Side-chain swaps in a minibinder against a putative RelE/StbE toxin

The target was a putative addiction module toxin of the RelE/StbE family from Magnetofaba australis, or possibly one domain of it.

Target sequence: MIVKWLDSAIADLAEIRTYIAQDNPDAASMVADRIVQITDHLKDYPNIGKTSQISNARELVIAGIPYKLVYRVTSNTVEILTVFHTSRKPNP

Starting binder sequence: SKAKYEVIADIVENALDNPGDKEAVKDVAKLLAKVAKQAKNSEVKKLLDAMAKAMAELLDPKADKEAIKKRLRKLLKELLEAVAQ

Predicted complex (target, then binder):
């Protein structure tokens, strides 16, 4: 399957990198790499996330960092919808 | 590397939080078996193989799911300890 990052998810990742980099630029890179690495597994194993309240969506909590990935599986594509910090209130 | 196995741990824990999602359990079992085939360390390979088998056991409707989850969390802890050395 192909992994596609929606524009909103790209913006989320950039915002996460910027927020963390204010205090620790190396940590910002490590967090971003971990998020991207977990999405690479979705190419072959699209169902490894748990079902979400969002219809036809799945979620992965990323242990060791307080972020959640939300994605949707279509016929040929895994779409990354959003990435957000689990201890902050999600912004609809 | 160690970061790879921390990502694997994330994926396993997500599946254990919803063991009734058969598609998730199937995919995680397949992922664990694939990672086991690629592992160079024999202890790591054995732990990953055991985890793949235990994950697949969750698909059996007669299985004691709580016992299997407890065993999987123990195996995962052992895996992370083995790769930390």
């Amino acid at each position: 399957m192909i992994v596609k990052w929606l524009d909103s998810a790209i913006a989320d990742l950039a915002e996460i990198r910027t927020y963390i980099a204010q205090d620790n630029p190396d940590a910002a890179s490590m967090v971003a790499d971990r998020i991207v690495q977990i999405t690479d597994h979705l190419k072959d194993y699209p169902n490894i996330g748990k079902t979400s309240q969002i219809s036809n969506a799945r979620e992965l909590v990323i242990a060791g960092i307080p972020y959640k990935l939300v994605y949707r599986v279509t016929s040929n594509t895994v779409e990354i919808l959003t990435v957000f910090h689990t201890s902050r209130k999600p912004n609809p | 590397s160690k970061a790879k196995y921390e990502v694997i741990a994330d994926i396993v824990e997500n599946a254990l939080d919803n063991p009734g999602d058969k598609e998730a359990v199937k995919d995680v079992a397949k992922l664990l078996a694939k990672v086991a085939k690629q592992a160079k360390n024999s202890e790591v390979k054995k732990l990953l193989d055991a985890m793949a088998k235990a994950m697949a056991e969750l698909l059996d409707p007669k299985a004691d799911k709580e016992a299997i989850k407890k065993r999987l969390r123990k195996l995962l802890k052992e895996l992370l300890e083995a790769v930390a050395q």

All structures and changes in binding described here came from computation, not from measurement.

We began with I11K. Once it was introduced, the binder became far weaker in prediction. Ile11, on the binder's first helix, had nestled against the target's Ile38, His41 and Ile48, and with lysine there the complex could not be modelled reliably. The likely lesson is a classic one: burying a charge among largely nonpolar neighbours costs it the water that stabilizes it.

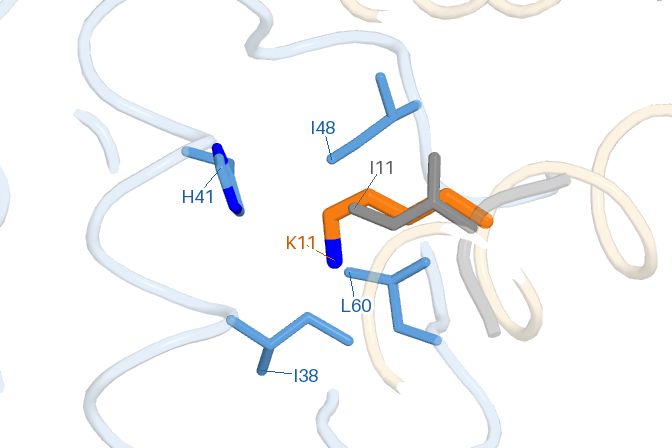
I11K, laid onto the earlier design's pose, with the old side chain in gray, the new one in orange and the target's Ile38, His41, Ile48 and Leu60 in blue. These views use one predicted model apiece and draw its polar contacts as dashes; some don't hold up in repeat predictions, and the text doesn't count them.

The next swap, E23D, left us with a binder predicted to be about as good as before. Glu23, on the second helix, had rested against the target's Asn47, and the shorter aspartate did likewise with the same charge. The starting design remained the parent, the best design so far and the one we edited next.

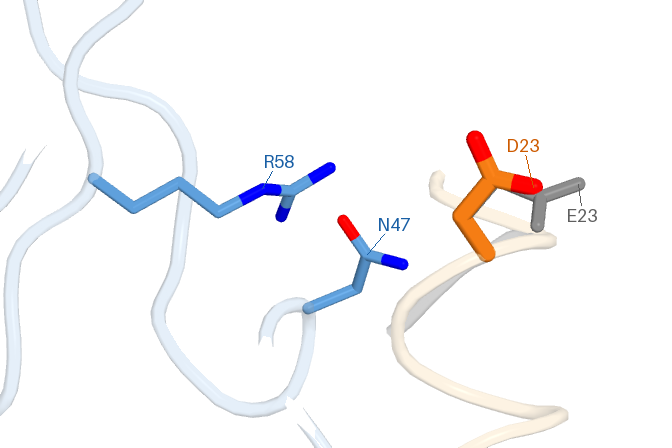
E23D beside the target's Asn47 and Arg58.

The binder bearing D21Y was predicted to engage the target far less tightly than the parent. Asp21, in the loop between the first two helices, had formed a salt bridge with the target's Arg58. Tyrosine removed the charge and added a large ring, but the variant gave no trustworthy pose to tell us which mattered.

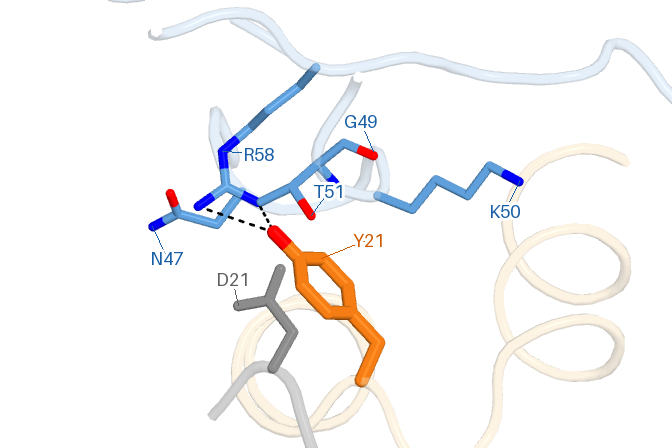
D21Y with the target's Asn47, Gly49, Lys50, Thr51 and Arg58.

Once A3Y and D21A were introduced together, predicted binding was essentially unchanged. Ala3, early in the first helix, had only grazed the target's Gln37, whereas tyrosine reached its Met30. Ala21 gave up the salt bridge. Elsewhere, the binder's Asn18 and Ala24 settled against the target's Lys50 and Ile48, while its Asp27 lost some contact with Asn47. Gains may have offset losses, but the bridge seemed dispensable, which points to bulk as the trouble with Tyr21. Neither swap was kept.

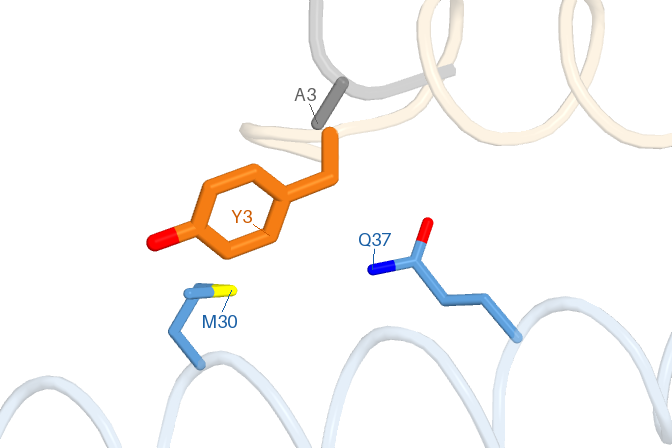
A3Y near the target's Met30 and Gln37.

D10W with A24T left the binder weaker, according to the prediction. Asp10, on the first helix, had been busy: it paired with the target's Arg34, lay against Ile62 and Ala63, and hydrogen-bonded to the backbone of Ala63. Ala24, on the second helix, had merely brushed Asn47, Gly49 and Arg58. No dependable pose emerged. Losing the carboxylate is a plausible cause, though we cannot separate the two swaps.

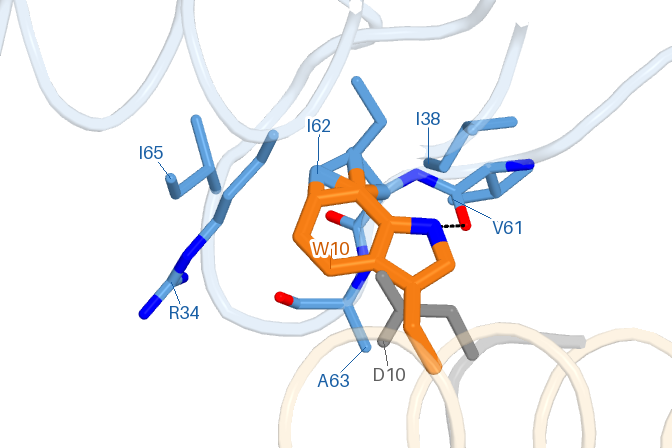
D10W among the target's Arg34, Ile38, Val61, Ile62, Ala63 and Ile65.

The binder bearing N14F engaged the target much less tightly than the parent in the calculation. Asn14, late in the first helix, had leaned on the target's Leu60 and hydrogen-bonded to the backbone of Val61, both in a strand. The variant could not be placed with confidence, but phenylalanine cannot make that bond, and its ring may have been too large.

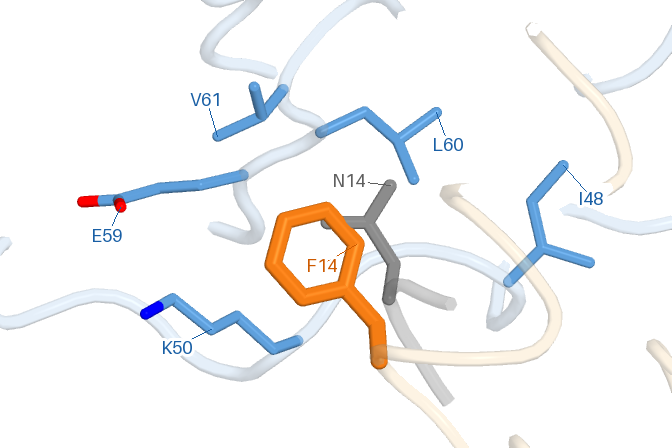
N14F with the target's Ile48, Lys50, Glu59, Leu60 and Val61.

Once E23T was introduced, the modelled binder was neither appreciably tighter nor weaker. Threonine touched the target's Asn47 as glutamate had, and the binder's Glu6 gained a backbone hydrogen bond with Arg34. Position 23 apparently did not require a charge here, and the parent stayed.

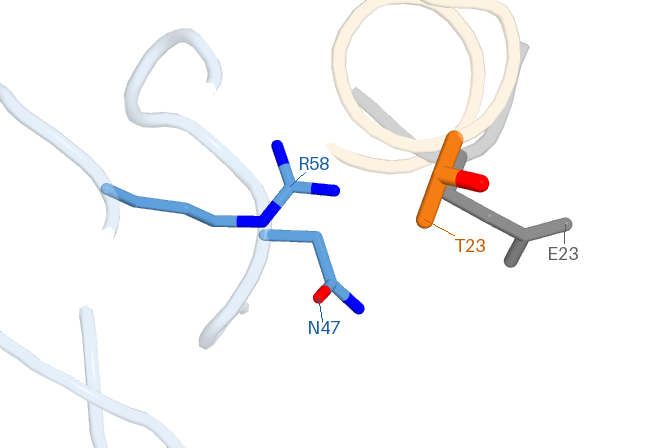
E23T beside the target's Asn47 and Arg58.

A3M left the binder far stronger in prediction. Where alanine had scarcely reached Gln37, methionine lay along the target's Met30, Asp33, Arg34 and Gln37, all on one helix. The binder's Asn18 also came against Lys50. A long, flexible, nonpolar side chain can presumably follow this surface, including the carbon stems of its polar residues, better than the rigid tyrosine did. This became the parent.

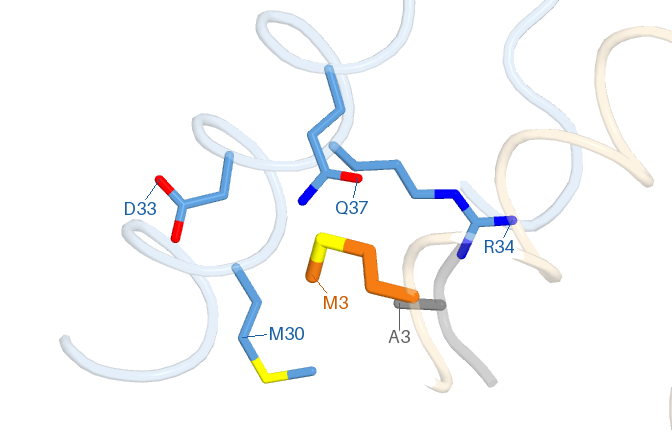
A3M with the target's Met30, Asp33, Arg34 and Gln37.

The binder bearing D10S and D27E was expected to hold the target less tightly than this new parent. Ser10 hydrogen-bonded to the backbone of the target's Val61 and Ala63, but lost the Arg34 salt bridge and the contact with Ile62. On the second helix, Glu27 still met Tyr45 and Asn47 and bonded to the latter's backbone, but dropped the other bond that Asp27 had made to Asn47. Either loss could have contributed.

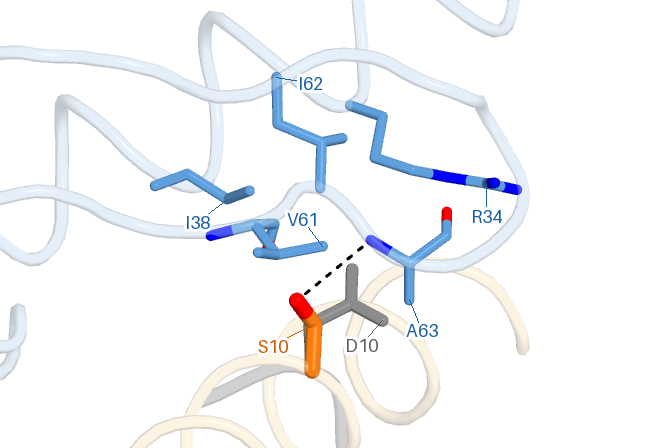
D10S among the target's Arg34, Ile38, Val61, Ile62 and Ala63.

Once D10E was introduced alone, predicted binding weakened. Glutamate kept the charge, yet lost both the salt bridge and the backbone bond, and only skimmed the target's Val61 and Ala63. Along the same binder helix, Met3, Val7 and Ile11 lost touch with Gln37, Ile38 and His41, respectively. So charge was not enough: the site seemed to need it at aspartate's exact reach.

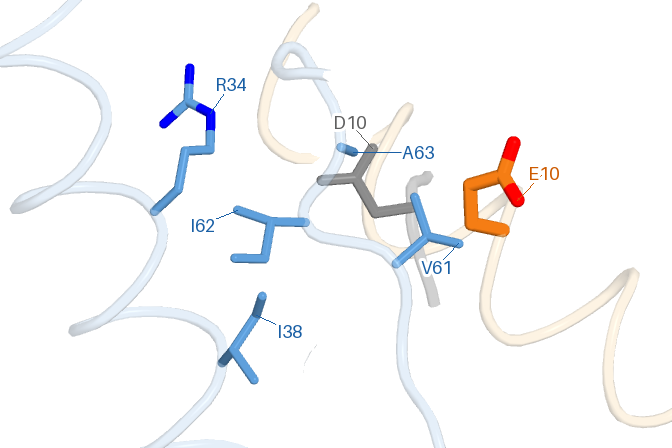
D10E among the target's Arg34, Ile38, Val61, Ile62 and Ala63.

N14D left the binder with a lower predicted affinity. Aspartate abandoned the target's Leu60 and Val61 for Lys50, and the binder's Met3 lost its hold on Met30, Asp33 and Gln37. Aspartate is nearly asparagine's shape, but its side chain cannot donate a hydrogen bond, which may be what the Val61 backbone needed.

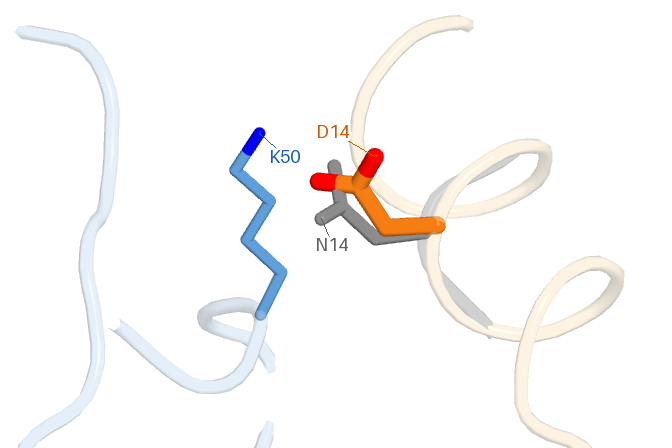
N14D near the target's Lys50, with the old binder laid onto the new pose.

The binder bearing V28T was predicted to engage the target more tightly than the parent. Val28, on the second helix, had pressed against the target's Ile48, while the similarly shaped but more polar threonine hardly touched it. The contacts do not explain this gain. Thr28 was carried forward alongside Met3.

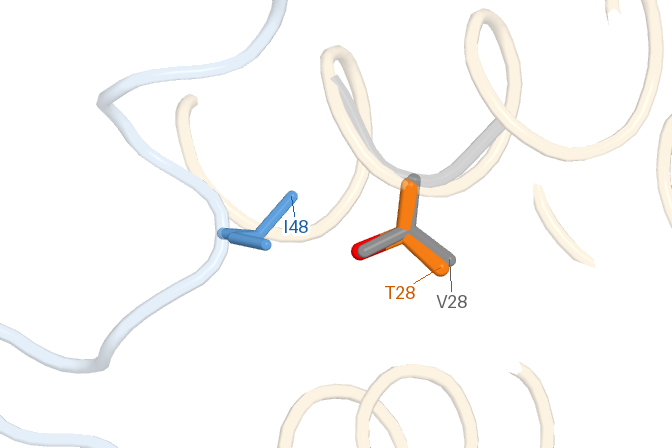
V28T beside the target's Ile48.

Once I8V was introduced, computed binding stayed about the same. Neither side chain at this first-helix position made lasting contact with the target, so trimming one carbon probably had little to disturb. We stayed with Ile8.

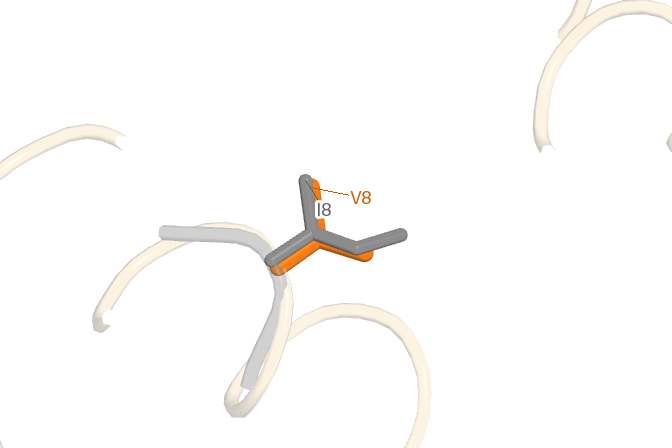
I8V, with no target residue close enough to be drawn.

E23Q with L31E left a binder predicted to be far weaker, and no reliable pose. Glu23 had touched the target's Asn47, and Leu31, further along the second helix, had covered His41 and Tyr45. Since position 23 had tolerated other swaps, suspicion falls on placing a charge against those two rings, although L31E was never tried alone.

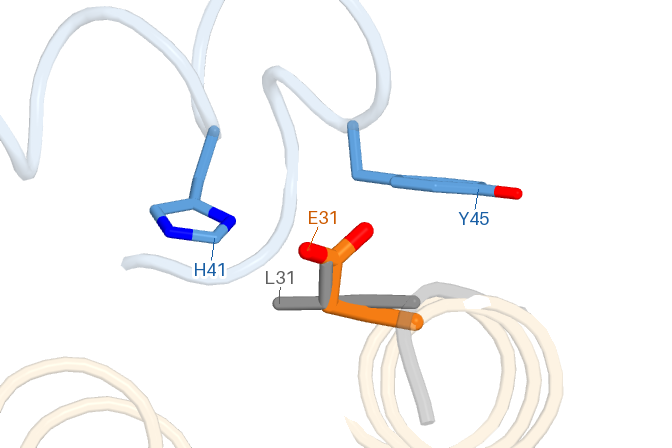
L31E with the target's His41 and Tyr45.

The binder bearing D21E and E23D gripped the target more tightly than the parent in the prediction. Asp21 had been bonded to the target's Arg58 and the backbone of Thr51. The longer Glu21 kept that backbone bond, added another hydrogen bond to Thr51, and lay against Lys50 and Thr51. Asp23 took over the Arg58 salt bridge while still touching Asn47, though the binder's Asp27 lost a bond to Asn47. E23D alone had been neutral in an earlier parent, so the two acids may have profited from dividing the work. Both were kept.

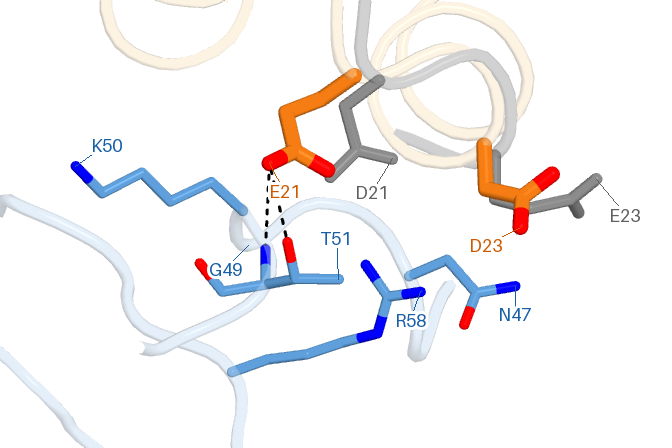
D21E and E23D with the target's Asn47, Gly49, Lys50, Thr51 and Arg58.

Once M3F and A24P were introduced, predicted binding fell sharply. Phe3 kept the target's Gln37 but lost Met30 and Arg34. Pro24 touched Ile48 as alanine had, though proline can strain a helix. The binder's Asn14 and Asp27 gained contacts with Ile48, while Ile11 slipped off Ile38 and Asn14 sat less closely against Val61. The ring, the proline or both may have unsettled the fit.

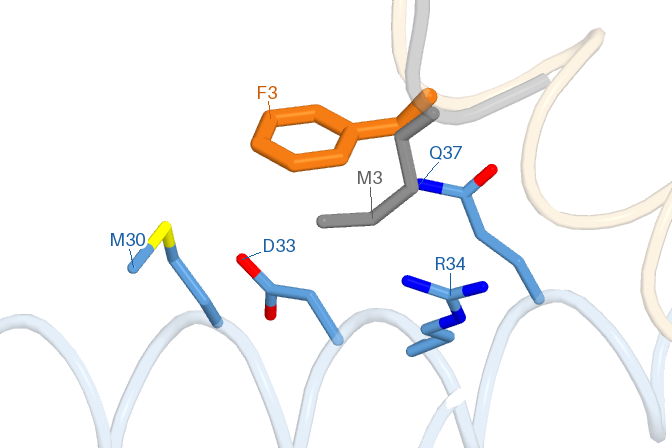
M3F with the target's Met30, Asp33, Arg34 and Gln37.

E13D with N14L left the binder much weaker by prediction. On the first helix, the shorter Asp13 all but withdrew from the target's Ala63. Leu14 preserved the contacts with Leu60 and Val61 but not the backbone hydrogen bond. That fits the other swaps at position 14 in suggesting that the bond mattered, though Asp13 may share the blame.

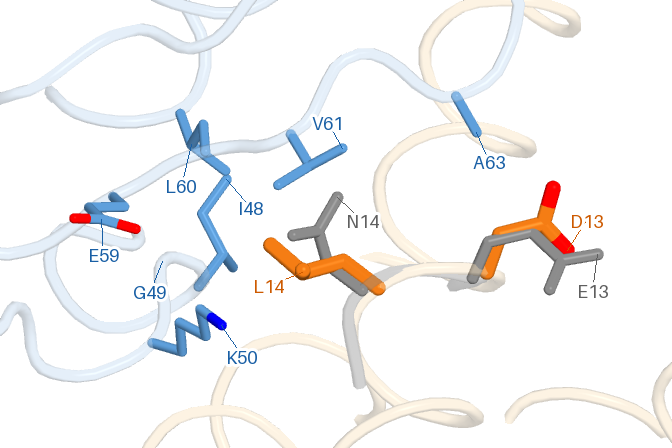
N14L and E13D with the target's Ile48, Lys50, Leu60, Val61 and Ala63.

The best design overall therefore carried A3M, D21E, E23D and V28T. It had a confidently modelled interface and was predicted to bind far better than the starting design.

Final binder sequence: SKMKYEVIADIVENALDNPGEKDAVKDTAKLLAKVAKQAKNSEVKKLLDAMAKAMAELLDPKADKEAIKKRLRKLLKELLEAVAQ

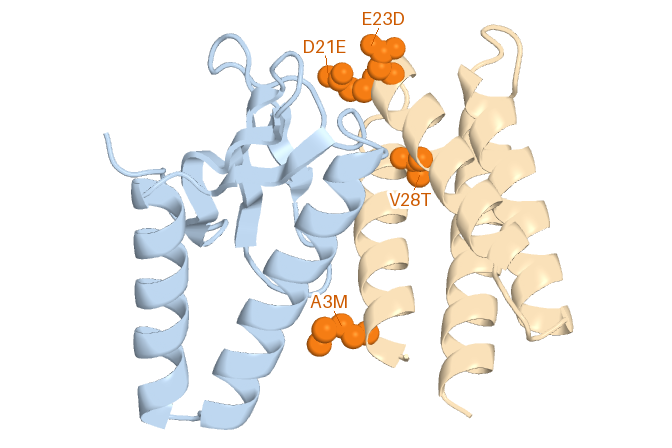
The final complex, with the target in pale blue, the binder in pale orange and the side chains that differ from the start as orange spheres.

So what does this target want? The predictions favored a flexible methionine at binder position 3, along the target's Met30, Arg34 and Gln37, and a nonpolar centre in which Val7, Ile11 and Leu31 covered the target's Ile38, His41, Tyr45 and Ile48. They favored precisely fitted polar groups beside it: Asp10 for the target's Arg34 and Ala63 backbone, and Asn14 for its Val61 backbone. Around the binder's loop, they favored Glu21 at the target's Thr51 together with Asp23 at Arg58, and they preferred Thr28 for reasons that remained unclear.

They argued against a charge at position 11, a bulky ring at 21 and every replacement tried at 10 or 14, even the conservative ones. With less certainty, because these came in pairs, they also argued against a charge at 31, phenylalanine at 3 and proline at 24.